User: A tyrosine sits where a helix gives way to a loop in my target, a helix-turn-helix transcriptional regulator from Gammaproteobacteria.

The target sequence is: MVTAFGKFLRKLRVEQELVLREMAESLGISSAQLSAMELGKRTIQPTLAKKIVDIYGVASVEEVEQLIDVSQPAIKTDLTSGNDKQRETMIMFARAFDELSDEQLKSVQEIIMN

My starting antibody Fv is: VH: QVQLQESGPGLVAPSQSLSITCTVSGFSLTGTPVNWVRQPPGKGLEWLGMITARGKAFYNSALKSRLSISKDNSKSQVFLKMNSLHTDDTARYYCARGISYGMDYWGQGTTLTVSS VL: DIVLTQSPASLSASVGETVTITCRASGNVGKELAWYQQKQGKSPQLLVYSASNLADGVPSRFSGSGSGTQYSLKINSLQPEDFGSYYCQHHKNPPLTFGGGTKLEIK

Computed backbone of the complex, before any changes:
Amino acid sequence: MVTAFGKFLRKLRVEQELVLREMAESLGISSAQLSAMELGKRTIQPTLAKKIVDIYGVASVEEVEQLIDVSQPAIKTDLTSGNDKQRETMIMFARAFDELSDEQLKSVQEIIMN
Amino acid sequence: QVQLQESGPGLVAPSQSLSITCTVSGFSLTGTPVNWVRQPPGKGLEWLGMITARGKAFYNSALKSRLSISKDNSKSQVFLKMNSLHTDDTARYYCARGISYGMDYWGQGTTLTVSS
Amino acid sequence: DIVLTQSPASLSASVGETVTITCRASGNVGKELAWYQQKQGKSPQLLVYSASNLADGVPSRFSGSGSGTQYSLKINSLQPEDFGSYYCQHHKNPPLTFGGGTKLEIK
Repeated sequence: MVTAFGKFLRKLRVEQELVLREMAESLGISSAQLSAMELGKRTIQPTLAKKIVDIYGVASVEEVEQLIDVSQPAIKTDLTSGNDKQRETMIMFARAFDELSDEQLKSVQEIIMN
Repeated sequence: QVQLQESGPGLVAPSQSLSITCTVSGFSLTGTPVNWVRQPPGKGLEWLGMITARGKAFYNSALKSRLSISKDNSKSQVFLKMNSLHTDDTARYYCARGISYGMDYWGQGTTLTVSS
Repeated sequence: DIVLTQSPASLSASVGETVTITCRASGNVGKELAWYQQKQGKSPQLLVYSASNLADGVPSRFSGSGSGTQYSLKINSLQPEDFGSYYCQHHKNPPLTFGGGTKLEIK
């Protein structure tokens, strides 16, 4: 339920002795917005990465951007340039997404990474 | 226009303490970290520490026991204190803005000489 | 702490030449690597951040590259105003560190 981005922020709050409200105020958002982002229920603006690094100083922008990317509630993939096999494979993956085992996900990642 | 300006005592005796002020304009300390960097004569740059927008300070590991960085957001000022000065602390001291995209604006620096 | 090793420590070159300065990190800095130019008697100026992004107002003859632990600054078609000292610096997370510097002198 808590996203990778949410886990990072919660750990940061413990390390720097903050509560949710204090962090939300520093980031210029409501506590409800921040909580929803941590739970993967709300889109996370990529510009928050720079803000978090500037305010707290504990990670790089690239690291926080990666956490944001994997914590978004959805992704959008443009298929207009894909061939039939690419489109078909993407649709098959999207349909099976929630049912893939950890072993299957690891295999897919290894194929993509080489 | 973003500006940073350092001011300090110029000359200090060994074993005493240093206090340098960085006054900033054109940006808010509540949104942007500030670094302290020094450069001994004829030598390279040495990072001393930084203070985040929230006010958390980080320090050079070798100098941590002698350094204190603080700020006053309402006065747009960042402070560097260094205790137990040695002649080796003779250097030009800079403040510089930023961390996430490097240090994009630097002050002109202020020279500290530690001498009897 | 991440140690940054720059090479060469000094370099002589003529106007119009291309030079490359390298920076090796003791640990992975994830492309969070900046380059600064310092002309004699002046404050450092940011040239490159995040390994390859030029700072505002920096001429396109400057370029940065690298990843992991190996990084480079390249200056194409060297100009008289380019001589001075160059420093790499990681901005991944505190403590931040600088390389030892490279002095670029004109022949």

How should I read the effects of mutating it?

Expert: Every structure and binding effect here is computed, and none is measured. Each step is compared with the reference, meaning the best design so far. Antibody residues are marked VH or VL, and numbering runs sequentially along each chain.

User: VH Thr32Leu + VH Ile99Arg would impair recognition of the target. True?

Expert: Not true; predicted recognition improves, and this becomes the reference. The starting design has no reliable modelled placement on the target. Now VH Arg99, in CDR-H3, rests against target Val53 and hydrogen-bonds to the backbone of target Gly57 and Ala59, while VH Leu32, in CDR-H1, only grazes target Asp54. Arginine's reach and hydrogen-bond donors suit exposed loop carbonyls, making it the likelier contributor, though this step cannot separate the two mutations.

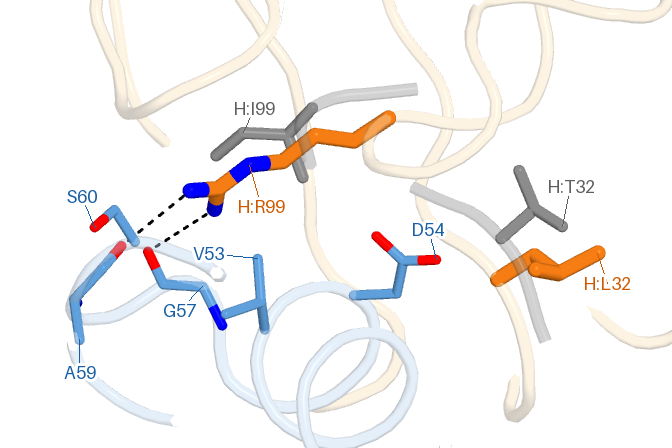
VH Thr32Leu + VH Ile99Arg, with old side chains gray, new ones orange, and target Val53, Asp54, Gly57, Ala59 and Ser60 blue. In every panel, a dashed line is a polar contact in that particular model; only those that persist from model to model count as bonds in the text.

User: Is it true, as my colleague thinks, that VH Ser100Phe binds more poorly than the reference?

Expert: Yes, it is predicted to bind far more poorly, so serine stays. In CDR-H3, VH Ser100 lies against target Lys50, makes backbone hydrogen bonds to target Lys50 and Asp54, and also bonds to that aspartate through its hydroxyl. With phenylalanine, no dependable bound arrangement emerges. The lost hydroxyl and the added bulk may both matter.

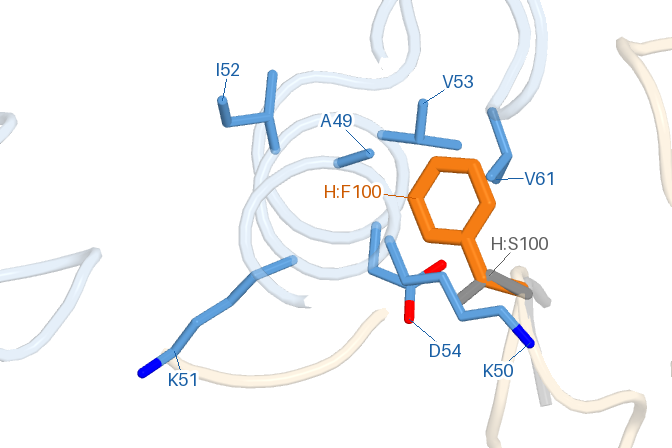
VH Ser100Phe laid onto the reference's pose, near target Lys50, Val53, Asp54 and Val61.

User: Is binding impaired by VH Arg54Tyr + VH Arg99Trp?

Expert: Yes, predicted binding is impaired, and the pair is dropped. In CDR-H2, VH Tyr54 keeps the arginine's contacts with target Gln16, Leu18, Ile55 and Tyr56, and adds packing against that glutamine. VH Trp99 lies against target Val53 and Gly57 but lacks the hydrogen bonds to the loop backbone. That loss is a plausible cause, although neither mutation is isolated.

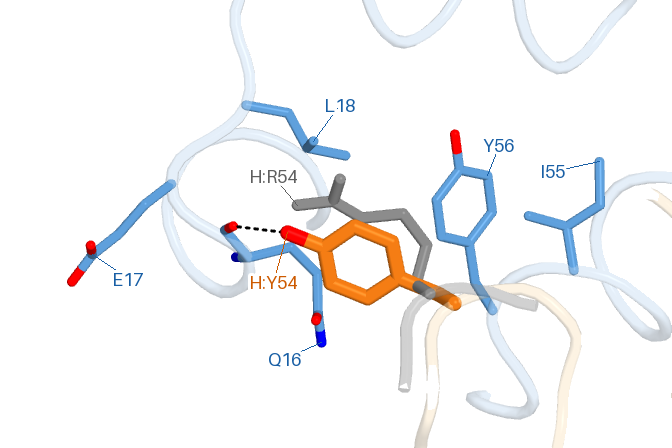
VH Arg54Tyr beside target Gln16, Leu18, Ile55 and Tyr56.

User: Hypothetically, would VH Thr52Ala make this antibody worse at binding or better?

Expert: Far better, by prediction, and it joins the reference. In CDR-H2, VH Thr52 hydrogen-bonds to the backbone of target Ile55 and touches target Tyr56; alanine keeps only the latter contact. VL Ser50 also loses a hydrogen bond to target Lys50. In exchange, VH Ala53 bonds backbone to backbone with target Asp54, VH Arg54 forms a salt bridge with target Glu22, and VH Arg99 bonds to the backbone of target Val53. The smaller side chain seems to let the loop settle against the helix end.

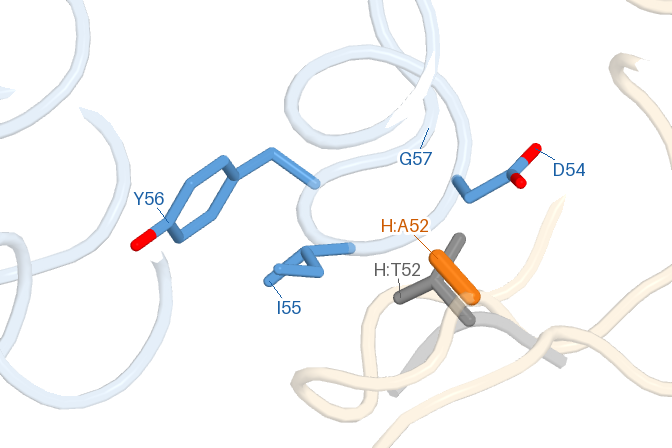
VH Thr52Ala with target Asp54, Ile55, Tyr56 and Gly57.

User: What is your verdict on VH Arg54Ala: a help, a hindrance, or neither?

Expert: A help to predicted binding, and it is carried forward. Alanine gives up the salt bridge with target Glu22 and the contact with target Leu18, yet keeps the backbone hydrogen bond with target Ile55 and the packing against target Ile55 and Tyr56. The contacts alone don't explain the gain. Possibly the salt bridge fails to repay the cost of immobilizing and desolvating a long side chain.

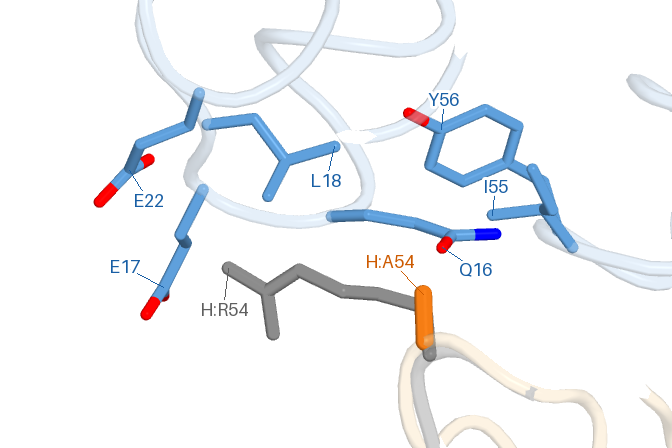
VH Arg54Ala among target Gln16, Leu18, Glu22, Ile55 and Tyr56.

User: VH Ala52Gly + VL Gly30Arg would impair recognition. True?

Expert: True, modelled recognition is greatly impaired, and the reference stands. VH Gly52 loses the packing against target Tyr56 and only brushes target Asp54 and Ile55. In CDR-L1, VL Arg30 turns a faint contact with target Glu62 into a salt bridge, but VL Glu32 loses its hydrogen bond to the backbone of target Val61. The missing methyl, a more flexible CDR-H2 or a displaced CDR-L1 could each contribute.

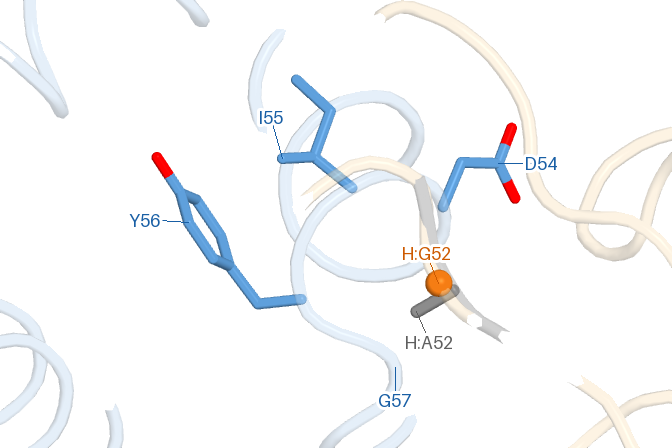
VH Ala52Gly next to target Asp54, Ile55, Tyr56 and Gly57.

User: My colleague thinks VL Lys92Ser binds more poorly than the reference. Do you agree?

Expert: No, predicted binding is comparable, and the reference keeps lysine. VL Lys92, in CDR-L3, leans on target Ser60, whereas serine hardly reaches target Ala59 and Ser60. Its neighbours may compensate: VL Asn93 gains packing against target Ala59 and a hydrogen bond to target Glu63, and VL Glu32 bonds to the backbone of target Glu62.

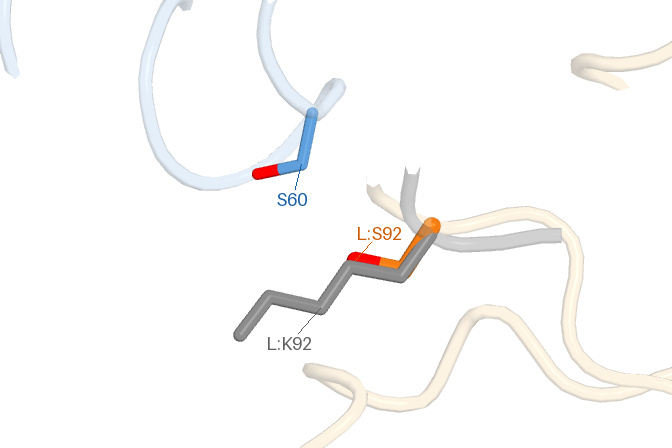
VL Lys92Ser beside target Ser60.

User: Is binding impaired by VH Leu32Phe?

Expert: No, it's preserved in the prediction, and leucine stays. Leucine only skims target Asp54, and phenylalanine makes no lasting target contact, so the larger hydrophobic surface apparently goes unused.

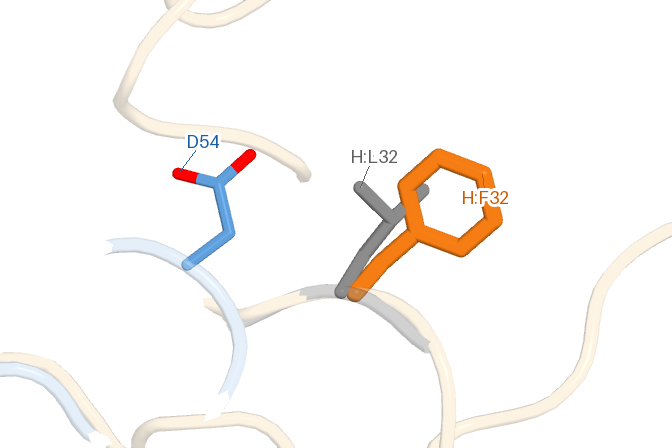
VH Leu32Phe with target Asp54.

User: Would VH Pro33Tyr + VL Glu32Asn make binding worse or better?

Expert: Far worse, as computed, so neither is kept. VH Pro33, in CDR-H1, sits against target Asp54; tyrosine keeps that contact, adds a backbone hydrogen bond there and reaches target Gly57. VL Asn32 trades the glutamate's packing and hydrogen bond with target Val61 for a bond to target Ser60. Meanwhile, VH Ala53 and VH Ala54 lose backbone bonds to target Asp54 and Ile55, respectively. This suggests that CDR-H2 is unseated, though the blame cannot be assigned to one mutation.

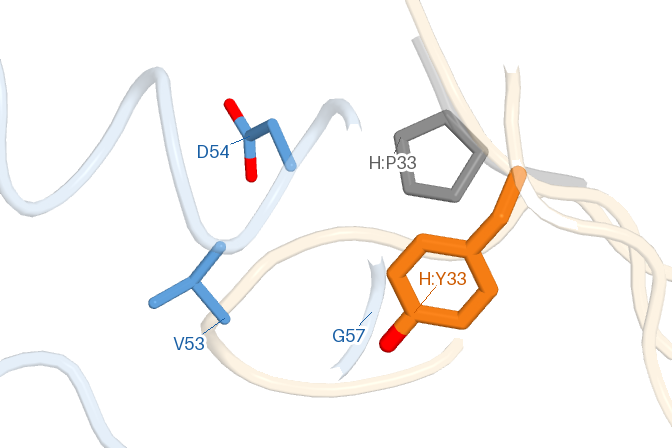
VH Pro33Tyr near target Val53, Asp54 and Gly57.

User: Is VH Arg99Phe a help, a hindrance, or neither?

Expert: A hindrance to expected binding, so arginine remains. It hydrogen-bonds to the backbone of target Val53, Gly57 and Ala59, while phenylalanine can only rest against target Val53 and Gly57. VL Glu32 also loses its hold on target Val61. As a single mutation, this supports the idea that hydrophobic packing cannot replace the arginine's donors.

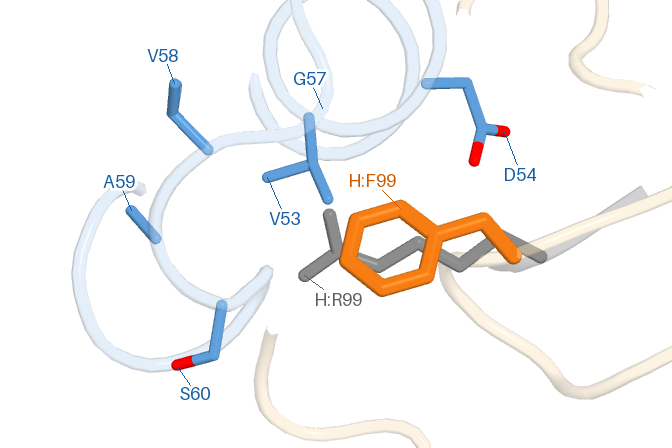
VH Arg99Phe with target Val53, Asp54 and the loop from Gly57 to Ser60.

User: VH Ser100Trp + VL Asn93Tyr would impair recognition. True?

Expert: True, recognition is predicted to suffer, and the pair is set aside. VH Trp100 still touches target Lys50 and hydrogen-bonds to target Asp54, and it reaches target Val61, but the serine's backbone bond to the aspartate is gone. In CDR-L3, VL Tyr93 stays at the fringe near target Ala59, much like the asparagine. A new salt bridge from VL Lys92 to target Glu62 does not rescue the pair. Bulk at VH position 100 may again be the trouble, but it is not isolated here.

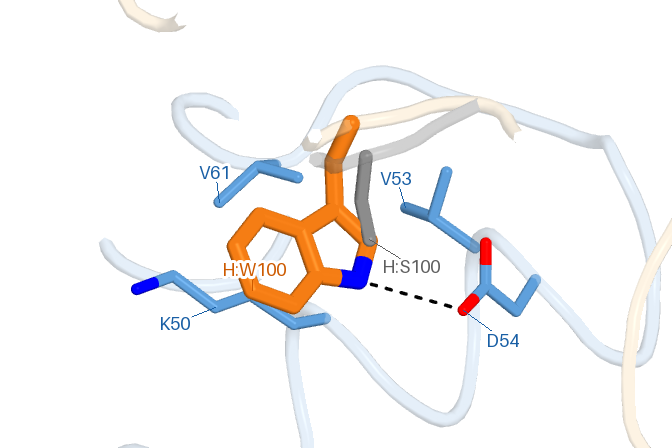
VH Ser100Trp among target Lys50, Val53, Asp54 and Val61.

User: My colleague expects VH Tyr101Phe to bind more poorly than the reference. Is that so?

Expert: No, computed binding is comparable, and the reference is unchanged. Either ring at this CDR-H3 position lies against target Lys50, whose long hydrocarbon stem suits an aromatic face. The tyrosine hydroxyl appears dispensable.

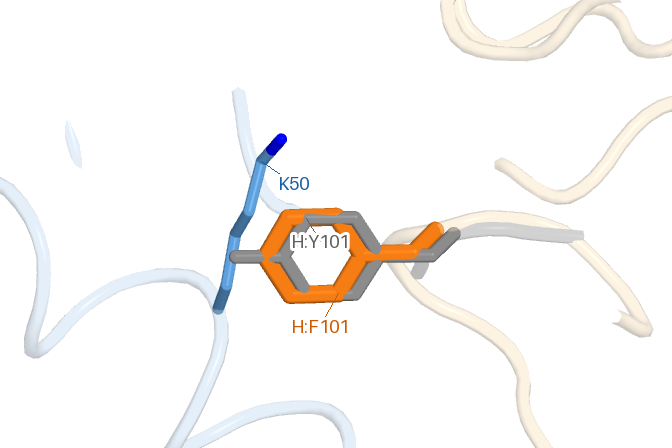
VH Tyr101Phe beside target Lys50.

User: Is binding impaired by VH Arg99Asn?

Expert: Yes, predicted binding is severely impaired, so arginine stays. Asparagine loses the bonds to the backbone of target Val53, Gly57 and Ala59, and only glances off target Lys50 and Asp54. VH Ala53 also loses its backbone bond with target Asp54, and VH Phe58 leaves target Gly57. Polarity alone seems insufficient, probably because asparagine is too short to reach the loop.

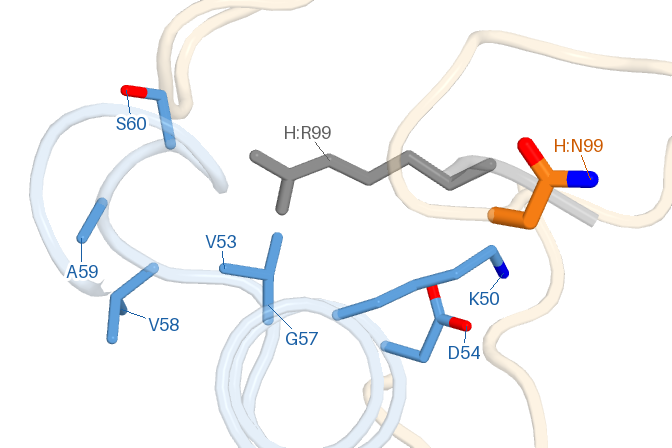
VH Arg99Asn with target Lys50, Val53, Asp54, Gly57 and Ala59.

User: Hypothetically, would VH Ala54Ser make binding worse or better?

Expert: Worse, in the prediction, and alanine is retained. Serine keeps the backbone pairing with target Ile55 and adds a hydroxyl bond to that backbone, but no longer packs against the isoleucine. It still touches target Tyr56, though VH Ala52 no longer does. The extra hydrogen bond apparently cannot pay for the lost packing and for stripping water from the hydroxyl.

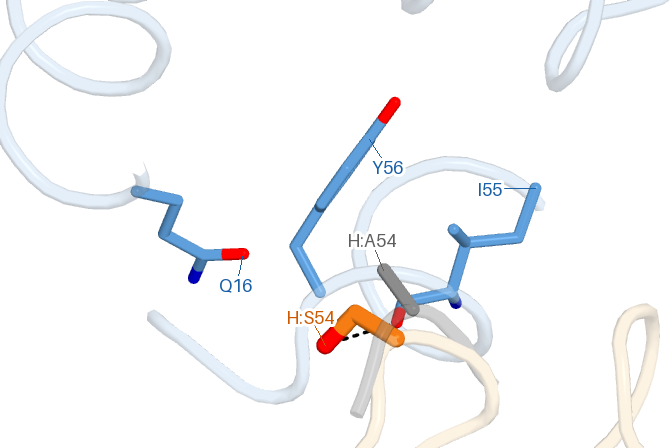
VH Ala54Ser near target Gln16, Ile55 and Tyr56.

User: Your verdict on VH Leu32Lys: a help, a hindrance, or neither?

Expert: Neither, really; expected binding is about the same, and leucine remains. Leucine's marginal touch on target Asp54 gives way to no persistent contact. An opposite charge nearby does not guarantee a salt bridge.

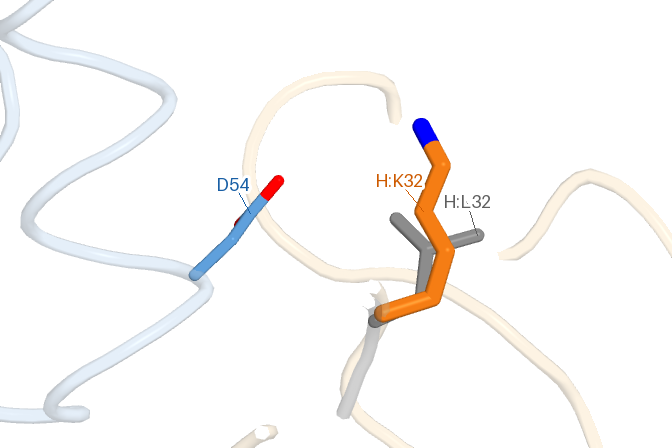
VH Leu32Lys with target Asp54.

User: VH Ala52Val + VH Arg99Phe would impair recognition. True?

Expert: True, modelled recognition is impaired, and the reference holds. VH Val52 extends the alanine's packing from target Tyr56 to target Ile55 and Gly57, while VH Phe99 touches target Val53 without the arginine's hydrogen bonds. VH Ala53 loses its backbone bond with target Ile55, and VL Glu32 parts from target Val61. Since VH Arg99Phe is unfavorable alone, the valine's own effect is uncertain.

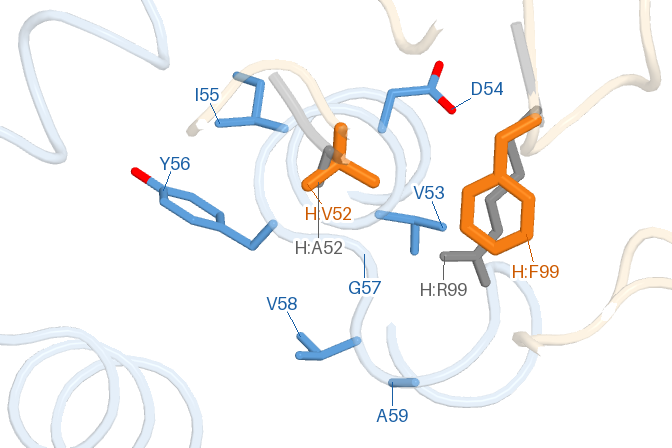
VH Ala52Val + VH Arg99Phe along the target stretch from Val53 to Ala59.

User: Does VH Tyr101Pro bind more poorly than the reference, as my colleague thinks?

Expert: Yes, the prediction agrees with your colleague, and tyrosine stays. Proline scarcely meets target Lys50, where the aromatic ring rests. Next door, VH Ser100 gains a backbone bond to that lysine but loses its packing there and its hydrogen bonds to target Asp54. Proline's constrained backbone probably reshapes CDR-H3.

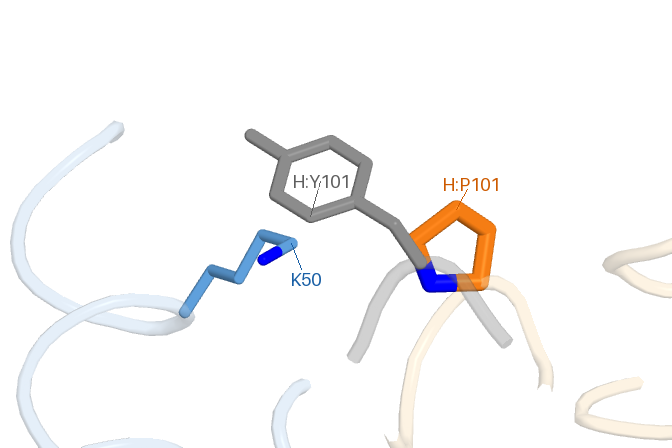
VH Tyr101Pro beside target Lys50.

User: Which design comes out best overall?

Expert: The one carrying VH Thr32Leu + VH Thr52Ala + VH Arg54Ala + VH Ile99Arg, with VL unchanged. It is predicted to bind far better than the start, with a confidently modelled interface.

Its sequence is: VH: QVQLQESGPGLVAPSQSLSITCTVSGFSLTGLPVNWVRQPPGKGLEWLGMIAAAGKAFYNSALKSRLSISKDNSKSQVFLKMNSLHTDDTARYYCARGRSYGMDYWGQGTTLTVSS VL: DIVLTQSPASLSASVGETVTITCRASGNVGKELAWYQQKQGKSPQLLVYSASNLADGVPSRFSGSGSGTQYSLKINSLQPEDFGSYYCQHHKNPPLTFGGGTKLEIK

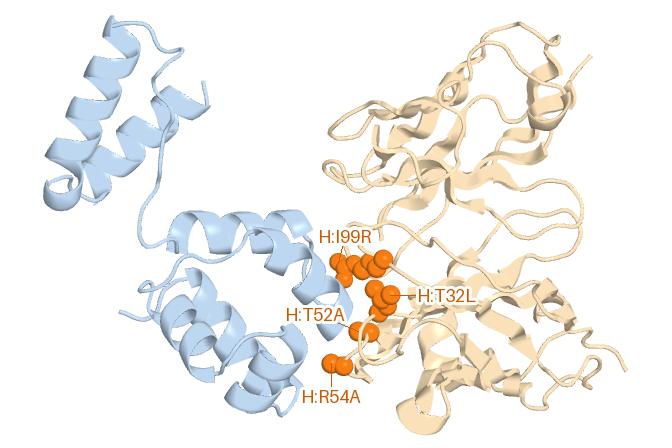
The whole final complex, with the target pale blue, the antibody pale orange, and side chains that differ from the start as orange spheres.

User: What does this target want from a binder?

Expert: The predictions favor a binder that grips the backbone where the target's helix turns into a loop. At VH position 99 they favor arginine, whose donors reach target Val53, Gly57 and Ala59. At VH positions 52 and 54 they favor alanine, which offers compact packing around target Ile55 and Tyr56 while the CDR-H2 backbone pairs with the helix end. They also favor a small, polar serine at VH position 100 for target Asp54, and an aromatic ring at VH position 101 for target Lys50.

Around that core, VH Pro33 meets target Asp54, VH Lys56 meets target Gln16, VH Phe58 covers target Gly57, and VL Glu32 holds target Val61, though none is varied alone. VH position 32 and VL position 92 tolerate the replacements tried singly.

The predictions argue against an aromatic or short side chain at VH position 99, bulk at VH position 100, proline at VH position 101, and a small hydroxyl-bearing residue in place of alanine at VH positions 52 or 54. They favor preserving the close backbone fit over adding salt bridges at the rim.